# Designing a Minibinder for an Aminobacter DUF982 Domain-Containing Protein

The target is a DUF982 domain-containing protein from Aminobacter.

Target sequence: MEDEPFDTPVLVQLGAVDEIRSVASTQEAAEYLLFRWPRATGPNFVTATEACLAVLQGTKETSHARSAFEEAAREVGILIVSKM

Starting binder sequence: NNNLMTKRELRRKLARILRRAKRVADEESDSPAMKRFARRISRRSKRTLERIQRNSPTNRAAQAFVDRVEPFADLLIRVIRQ

Predicted starting complex, target first:
């Protein structure tokens, strides 16, 4: 399956620069997990990594990766929530 | 003495990561998205390997890359088998 966009992007705040990034696809999410994640450990990090790879391989739907990536972002405290 | 991997250990792990990622990209996946992602891993692993061979002053960076990527490469294989 091609790199289908997320229905809505996941907003994350990265690094020491406090930059907000809009993560809009499974490939982008996988790259953030692999190369830019603040703490590349924990159960939700592992789950999100596996989910993104499964979607890239075409065995799971894009929403599976989005949900898992959101939980990994929440786990390390970088998720930006748009509503209170 | 194993808190920081030796250059030999780093090279061995990087070569394994490179081999796995290249096989996924060239032979085992029919997914263009997975092929592109696997090629990215392969390229970064090769560059890291070359940096170690040049006596890079940042073996800590190479170890951080390996620690992050090795589990990813293992998951890559598992996902393809599903």

All structures and binding outcomes below come from computation by a structure prediction model; none has been measured in a laboratory.

## A33R and I80V

The first variant changes two binder residues. Ala33, on helix 2, only brushes target Met1 and Leu56. Ile80, on helix 3, grazes target Gln57. What should happen when Ala33 becomes arginine and Ile80 becomes valine?

Prediction: a large gain. Both replacements are carried forward into the current lead. Arg33 now lies against target Glu2, Asp3 and Leu56, and hydrogen-bonds to the backbone of target Val55, while Val80 still only grazes Gln57. A likely reason is that a long, positively charged side chain suits the acidic start of the target, though the two replacements were not separated.

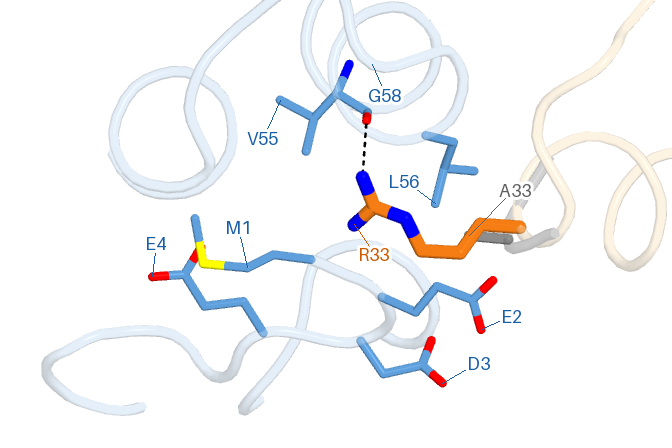
A33R in close-up, with the old side chain in gray, the new one in orange and target residues, including Glu2, Asp3, Val55 and Leu56, in blue. These views use one predicted model apiece and draw its polar contacts as dashes; the text follows the consensus of the predictions, so the two can differ.

## A61P and L75R

Both positions are on binder helix 3. Ala61 has no lasting contact with the target. Leu75 rests against target Thr49 and Glu50. Does proline at 61 together with arginine at 75 help or hurt?

Prediction: this variant is expected to be a stronger binder than the current lead, so both replacements are kept. Arg75 forms a salt bridge with target Glu50 and lies along Val46 and Thr49; Pro61 still touches nothing on the target. Opposite charges meeting at Glu50 probably contribute, but proline's share is unknown.

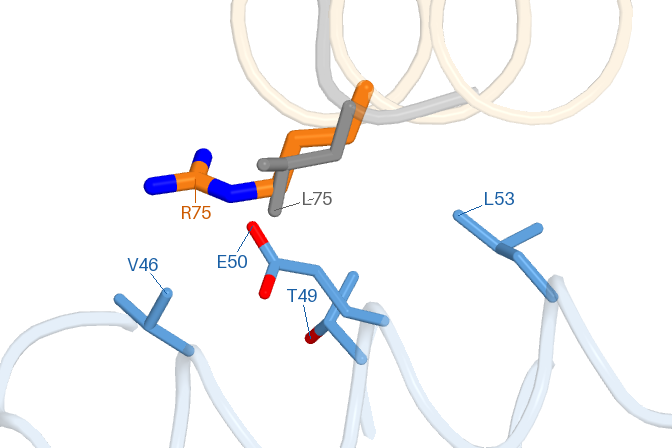
L75R in close-up, with target Val46, Thr49, Glu50 and Leu53.

## F72W and V79F

Binder Phe72, on helix 3, nestles among target Leu33, Leu34, Thr49 and Leu53. Val79, farther along the same helix, meets target Leu53 and Gln57. Would larger aromatic side chains, tryptophan at 72 and phenylalanine at 79, improve the fit?

Prediction: a large loss, and the current lead stands. Trp72 keeps its predecessor's contacts and adds target Ala30. Phe79 reaches Glu50, Leu53 and Ala54 but leaves Gln57. Meanwhile binder Leu76 loses target Leu53, and Arg75 loses Val46. The added bulk may not fit this closely packed surface; which replacement matters more is unresolved.

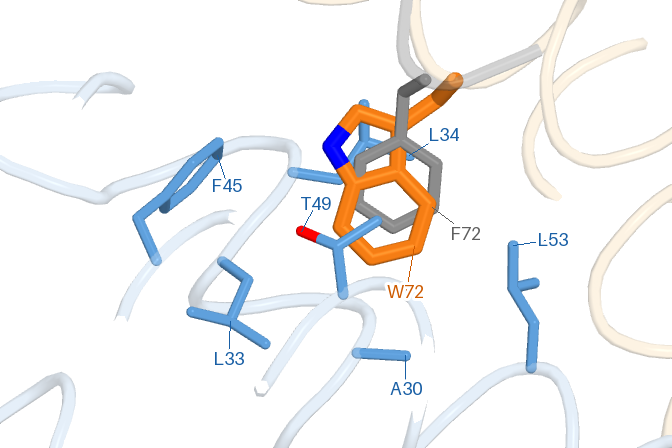
F72W in close-up, with target Ala30, Leu33, Leu34, Thr49 and Leu53 among the residues drawn.

## R33E and R44I

Binder Arg33 touches target Glu2, Val55 and Leu56 and hydrogen-bonds to the backbone of Val55. Arg44, also on helix 2, lies against target Phe35. What if the first becomes glutamate and the second isoleucine?

Prediction: computed binding goes down, and neither replacement is retained. Glu33 sits against target Asp3 and Leu56, without the hydrogen bond to Val55. Ile44 still covers Phe35. Placing a negative charge beside the target's acidic Asp3 is a plausible cause, but Arg44 changed too, so the blame cannot be assigned.

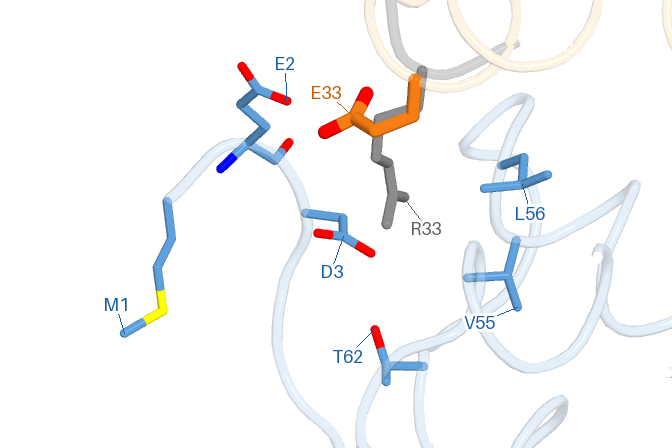
R33E in close-up, with target Met1, Glu2, Asp3, Val55 and Leu56 among the residues drawn.

## Q53L

Binder Gln53, near the end of helix 2, makes no lasting contact with the target. Can changing it to leucine matter at all?

Prediction: yes, the variant ranks higher than the current lead, and leucine is carried forward. Leu53 of the binder does not touch the target either. Contacts shift elsewhere: binder Arg36 gains a hydrogen bond to the backbone of target Met1, Phe37 gains Gln27 but loses Glu31 and Leu34, and Ile41 gains Phe35. These changes do not clearly explain the gain. An effect within the binder itself is possible, but not shown.

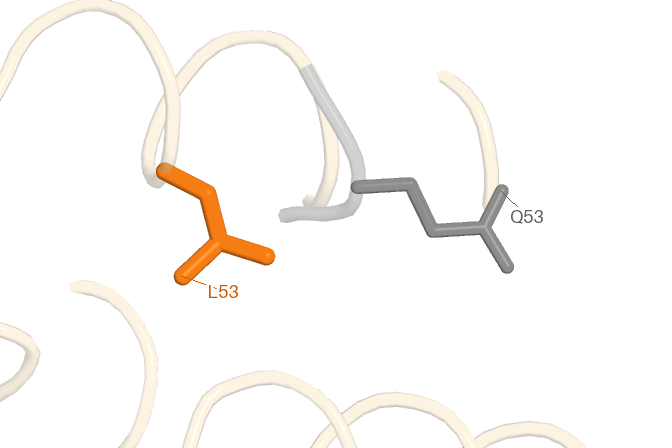
Q53L in close-up, with the old binder laid onto the new pose; no target residue is close enough to be drawn.

## L76M and V79I

On binder helix 3, Leu76 presses on target Leu53, and Val79 meets target Leu53, Ala54 and Gln57. How much do methionine at 76 and isoleucine at 79 change?

Prediction: essentially nothing, so the current lead is unchanged. Met76 keeps Leu53. Ile79 keeps Leu53 and Gln57 and trades Ala54 for Glu50. All four side chains are nonpolar, which probably explains why the swap is tolerated, even though binder Arg36 loses its hydrogen bond to Met1.

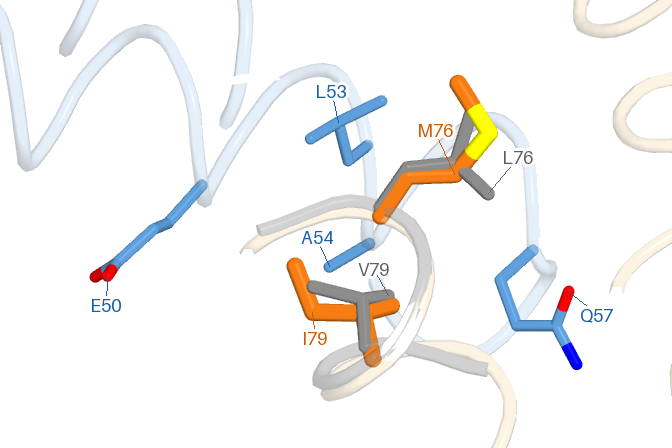
L76M and V79I in close-up, with target Glu50, Leu53, Ala54 and Gln57.

## R40Y and F65L

Binder Arg40, on helix 2, forms a salt bridge with target Glu31. Phe65, on helix 3, leans on target Phe35. Can tyrosine stand in for the first and leucine for the second?

Prediction: the variant comes out level with the current lead, which stays in place. Tyr40 still touches Glu31 and replaces the salt bridge with a hydrogen bond; Leu65 still meets Phe35. Tyrosine's polar hydroxyl group offers Glu31 a partner without a charge, which may be enough here.

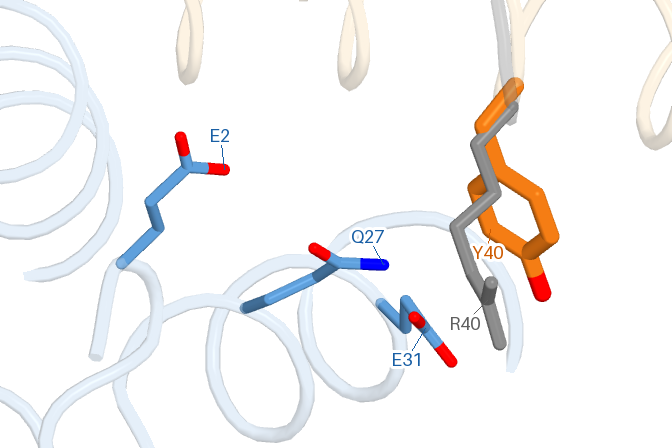
R40Y in close-up, with target Glu2, Gln27 and Glu31.

## F65E

Here binder Phe65 changes alone. In the current lead its only target contact is Phe35. Does binding suffer if this aromatic residue becomes a charged glutamate?

Prediction: no appreciable change, and phenylalanine stays in the lead. Glu65 merely grazes target Phe35, and binder Arg33 also drops its contact with Leu56. Since the nonpolar contact at 65 can fade without a predicted cost, it probably contributes little.

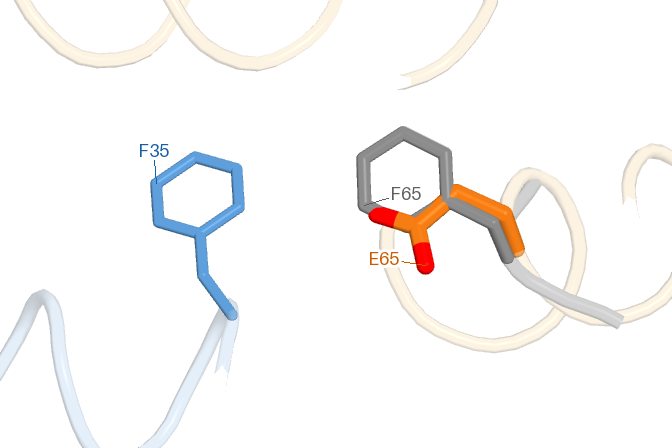
F65E in close-up, with target Phe35.

## S45K and V69I

Binder Ser45, on helix 2, sits against target Phe35. Val69, on helix 3, just reaches target Leu34. Both gain size in this variant, to lysine and isoleucine. Do larger side chains bring stronger binding?

Prediction: a large loss, so neither replacement is adopted. Yet the modelled contacts increase: Lys45 touches both Leu34 and Phe35, and Ile69 settles against Leu34. The contact list therefore does not explain the drop. Crowding where the helices meet the target is one possibility.

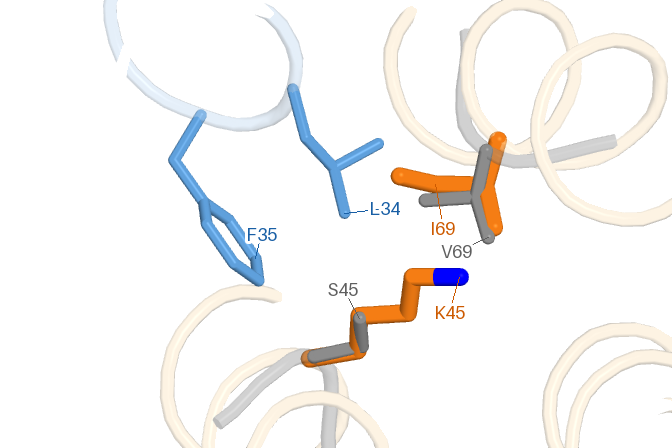
S45K and V69I in close-up, with target Leu34 and Phe35.

## F37E

Binder Phe37 occupies a central place on helix 2, touching target Gln27, Ala30, Leu53 and Leu56. What does it cost to put glutamate there?

Prediction: about the same binding as the current lead, which keeps phenylalanine. Glu37 touches target Glu31 and Leu56, with its charge close to Glu31's like charge. Elsewhere, binder Arg36 exchanges its hydrogen bond to Met1 for a salt bridge with target Glu2, and Arg33 also reaches Glu2. Those new attractions between opposite charges may offset what is lost at 37.

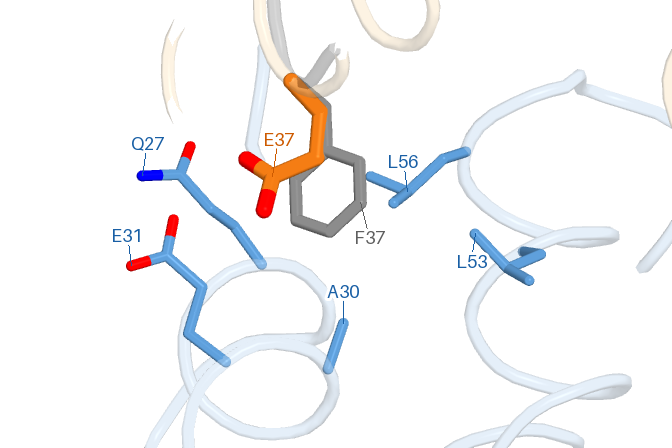
F37E in close-up, with target Gln27, Ala30, Glu31, Leu53 and Leu56.

## S29T and R33T

Binder Ser29, in the loop before helix 2, hydrogen-bonds to target Gln57. Arg33 now rests only against target Leu56. Is threonine acceptable at both positions?

Prediction: binding holds steady, and the lead does not change. Thr29 preserves the hydrogen bond to Gln57, as expected from its matching hydroxyl group. Thr33 stays on Leu56 and hydrogen-bonds to the backbone of target Met1, while binder Arg36 gives up its own bond there.

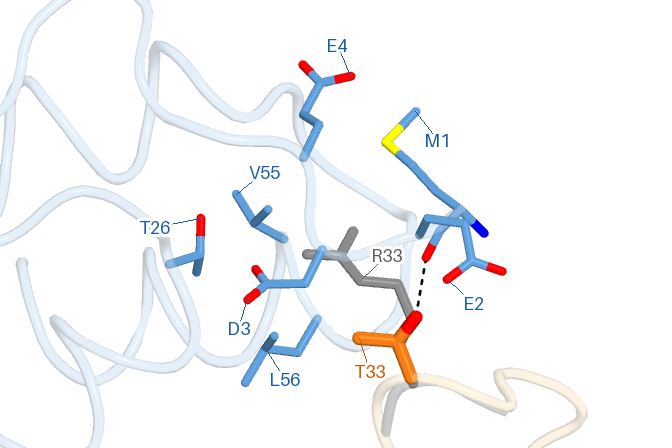
R33T in close-up, with target Met1, Glu2, Asp3, Val55 and Leu56 among the residues drawn.

## R44K and V79E

In the current lead, binder Arg44 forms a salt bridge with target Glu31 and lies on Phe35. Val79 touches target Leu53, Ala54 and Gln57. What follows from lysine at 44 and glutamate at 79?

Prediction: no real difference, so both original residues remain. Lys44 keeps the salt bridge and the Phe35 contact, in line with its matching positive charge. Glu79 keeps all three of valine's contacts and adds a hydrogen bond to target Thr59.

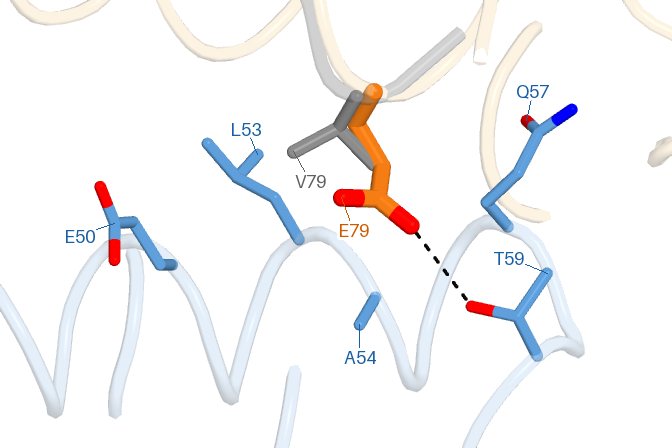
V79E in close-up, with target Glu50, Leu53, Ala54, Gln57 and Thr59.

## M34N and R44I

Binder Met34, on helix 2, fits against target Leu53, Leu56 and Gln57. Arg44 pairs with Glu31 and covers Phe35. How does the interface respond to asparagine at 34 and isoleucine at 44?

Prediction: the variant is expected to be a much weaker binder, and the current lead stands. Asn34 retains only Gln57, losing both leucines; Ile44 keeps Phe35 but has no charge to pair with Glu31. A short polar side chain is a poor match for two leucines, which likely accounts for part of the loss, though the variant does not isolate it.

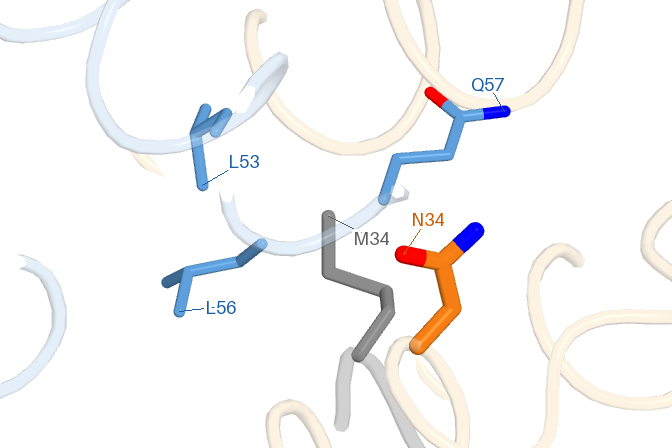
M34N in close-up, with target Leu53, Leu56 and Gln57.

## F37L and S45W

Binder Phe37 touches target Gln27, Ala30, Leu53 and Leu56, and Ser45 sits on Phe35. What if leucine takes position 37 and tryptophan position 45?

Prediction: computed binding goes down sharply, and both replacements are dropped. Leu37 keeps only Leu56. Trp45 covers Leu34 and Phe35, but binder Phe65 loses Phe35, and Arg68 loses hydrogen bonds to the backbone of target Leu34 and Trp37. Tryptophan's bulk may disturb these neighbours. Position 37 has already accepted glutamate, which makes leucine there a less likely sole cause.

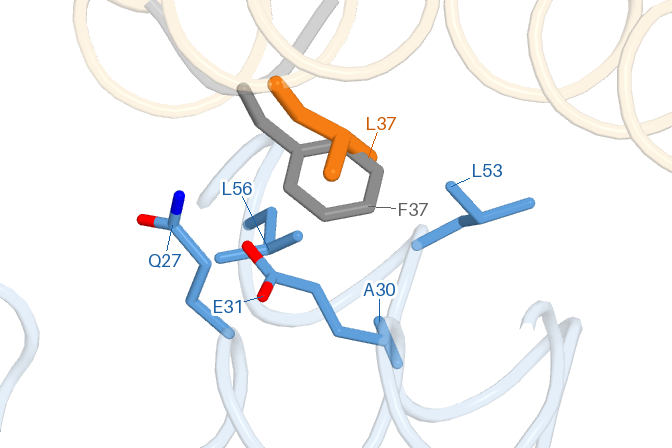
F37L in close-up, with target Gln27, Ala30, Glu31, Leu53 and Leu56.

## R36W and V69L

Binder Arg36, on helix 2, hydrogen-bonds to the backbone of target Met1. Val69 barely reaches Leu34. Do tryptophan at 36 and leucine at 69 shift the balance?

Prediction: hardly at all; the current lead remains. Trp36 gives up the Met1 bond and lies against target Gln27, while Leu69 makes fuller contact with Leu34. The new nonpolar contact may compensate for the lost hydrogen bond.

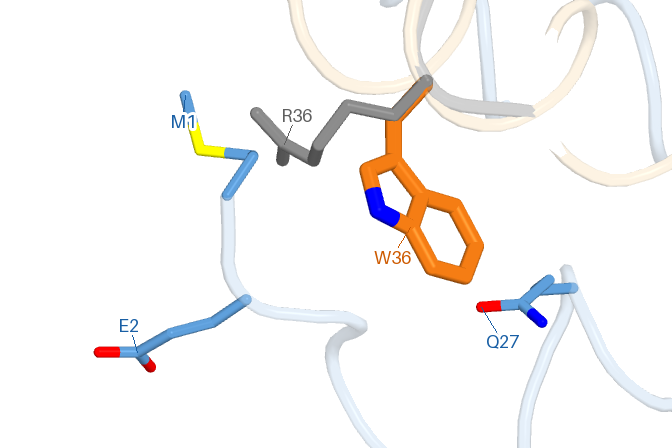
R36W in close-up, with target Met1, Glu2 and Gln27.

## F72Y and L76A

Binder Phe72 touches target Leu34, Thr49 and Leu53, and Leu76 presses on Leu53. Can the interface take tyrosine at 72 and a much smaller alanine at 76?

Prediction: it can, with binding about equal to the current lead, which is retained. Tyr72 stays on Leu34 and Thr49, leaves Leu53, and hydrogen-bonds to the backbone of target Ala30. Ala76 still touches Leu53. Tyrosine preserves the aromatic ring, a plausible reason for the tolerance.

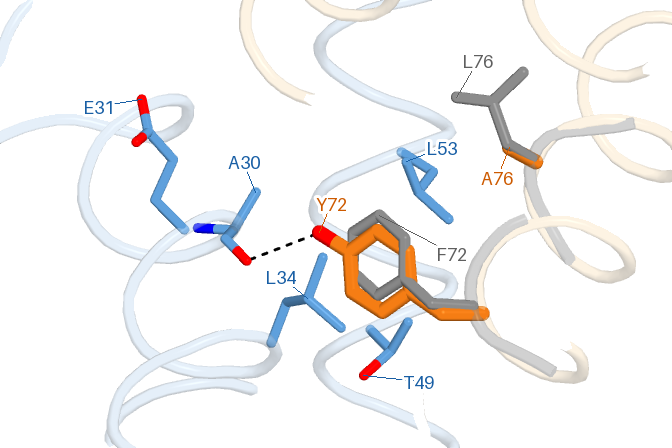
F72Y and L76A in close-up, with target Ala30, Glu31, Leu34, Thr49 and Leu53.

## R33F and F37S

Binder Arg33 rests on target Leu56; Phe37 touches Gln27, Ala30, Leu53 and Leu56. Here phenylalanine enters at 33 and leaves at 37, where serine replaces it. Where does that leave binding?

Prediction: roughly where it was, with no change to the lead. Phe33 spreads over target Met1, Glu2, Asp3 and Leu56, whereas Ser37 keeps only Gln27, through a hydrogen bond. The broader contact at 33 may make up for the loss at 37.

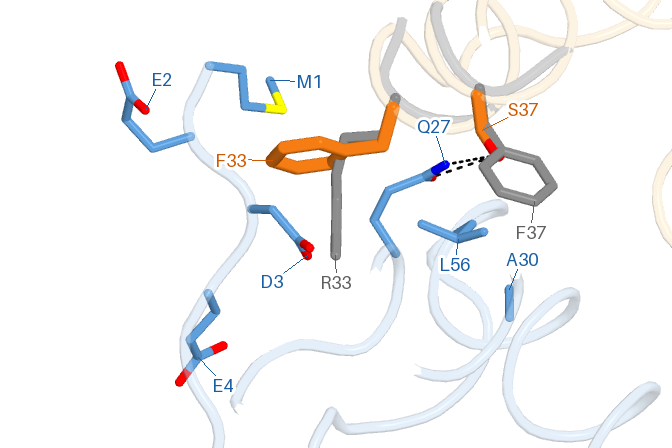
R33F and F37S in close-up, with target Met1, Glu2, Asp3, Gln27, Ala30 and Leu56 among the residues drawn.

## R40M and R44E

Binder Arg40 and Arg44 both form salt bridges with target Glu31, and Arg44 also covers Phe35. What happens when methionine and glutamate remove both positive charges?

Prediction: binding stays about level, and the arginines remain in the lead. Met40 still touches Glu31 and Glu44 still touches Phe35, but both salt bridges are gone. The surviving contacts may suffice, so these charge pairs do not look essential.

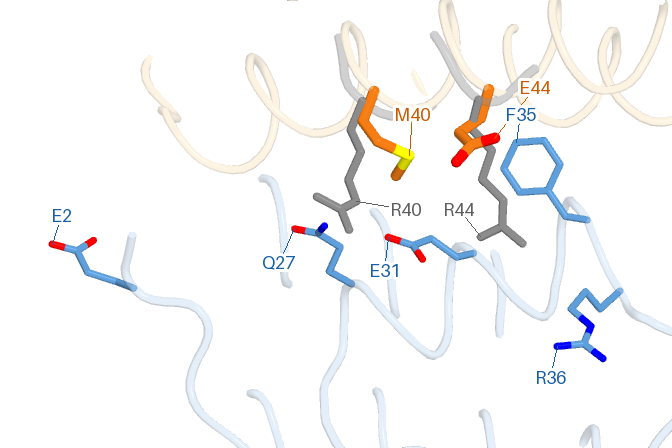
R40M and R44E in close-up, with target Gln27, Glu31 and Phe35 among the residues drawn.

## The Final Design

The best design overall is the lead established by Q53L. It carries A33R, Q53L, A61P, L75R and I80V, and is predicted to bind far more tightly than the starting design.

Final binder sequence: NNNLMTKRELRRKLARILRRAKRVADEESDSPRMKRFARRISRRSKRTLERILRNSPTNRPAQAFVDRVEPFADRLIRVVRQ

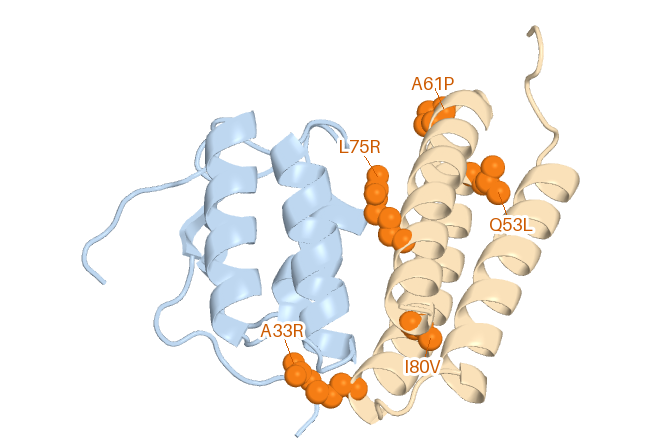
The whole final complex, with the target in pale blue, the binder in pale orange and the side chains that differ from the start as orange spheres.

## What This Target Wants from a Binder

The predictions favor a nonpolar core. Binder Met34 and Phe72 face target Leu53 and its neighbours. Asparagine at 34 appears only in a much weaker variant, alongside R44I. At 72, phenylalanine and tyrosine both serve, while tryptophan, paired with V79F, accompanies a large loss. An aromatic ring of moderate size is the safer choice there.

Around that core, the predictions favor positive charge facing the target's acidic residues. Arginine at 75 meets Glu50 and arrived with a gain, shared with A61P. Arginine at 33 arrived with a large gain, shared with I80V; threonine and phenylalanine later held level there, but glutamate, paired with R44I, did not. Negative charge near Glu2 and Asp3 is best avoided. Facing Glu31, charge seems optional: position 40 accepts tyrosine or methionine, and 44 accepts lysine or glutamate. Isoleucine at 44 appears only in weaker variants, always with another replacement.

Position 45 is best kept small. Lysine and tryptophan both accompany large losses, and although neither was tried alone, their partner positions, 69 and 37, tolerate other replacements.

Positions 36, 37, 65, 76 and 79 are more forgiving, although phenylalanine at 79 remains suspect. Finally, Q53L is the one improvement credited to a single replacement, and it lies away from the target: residues outside the interface deserve attention too.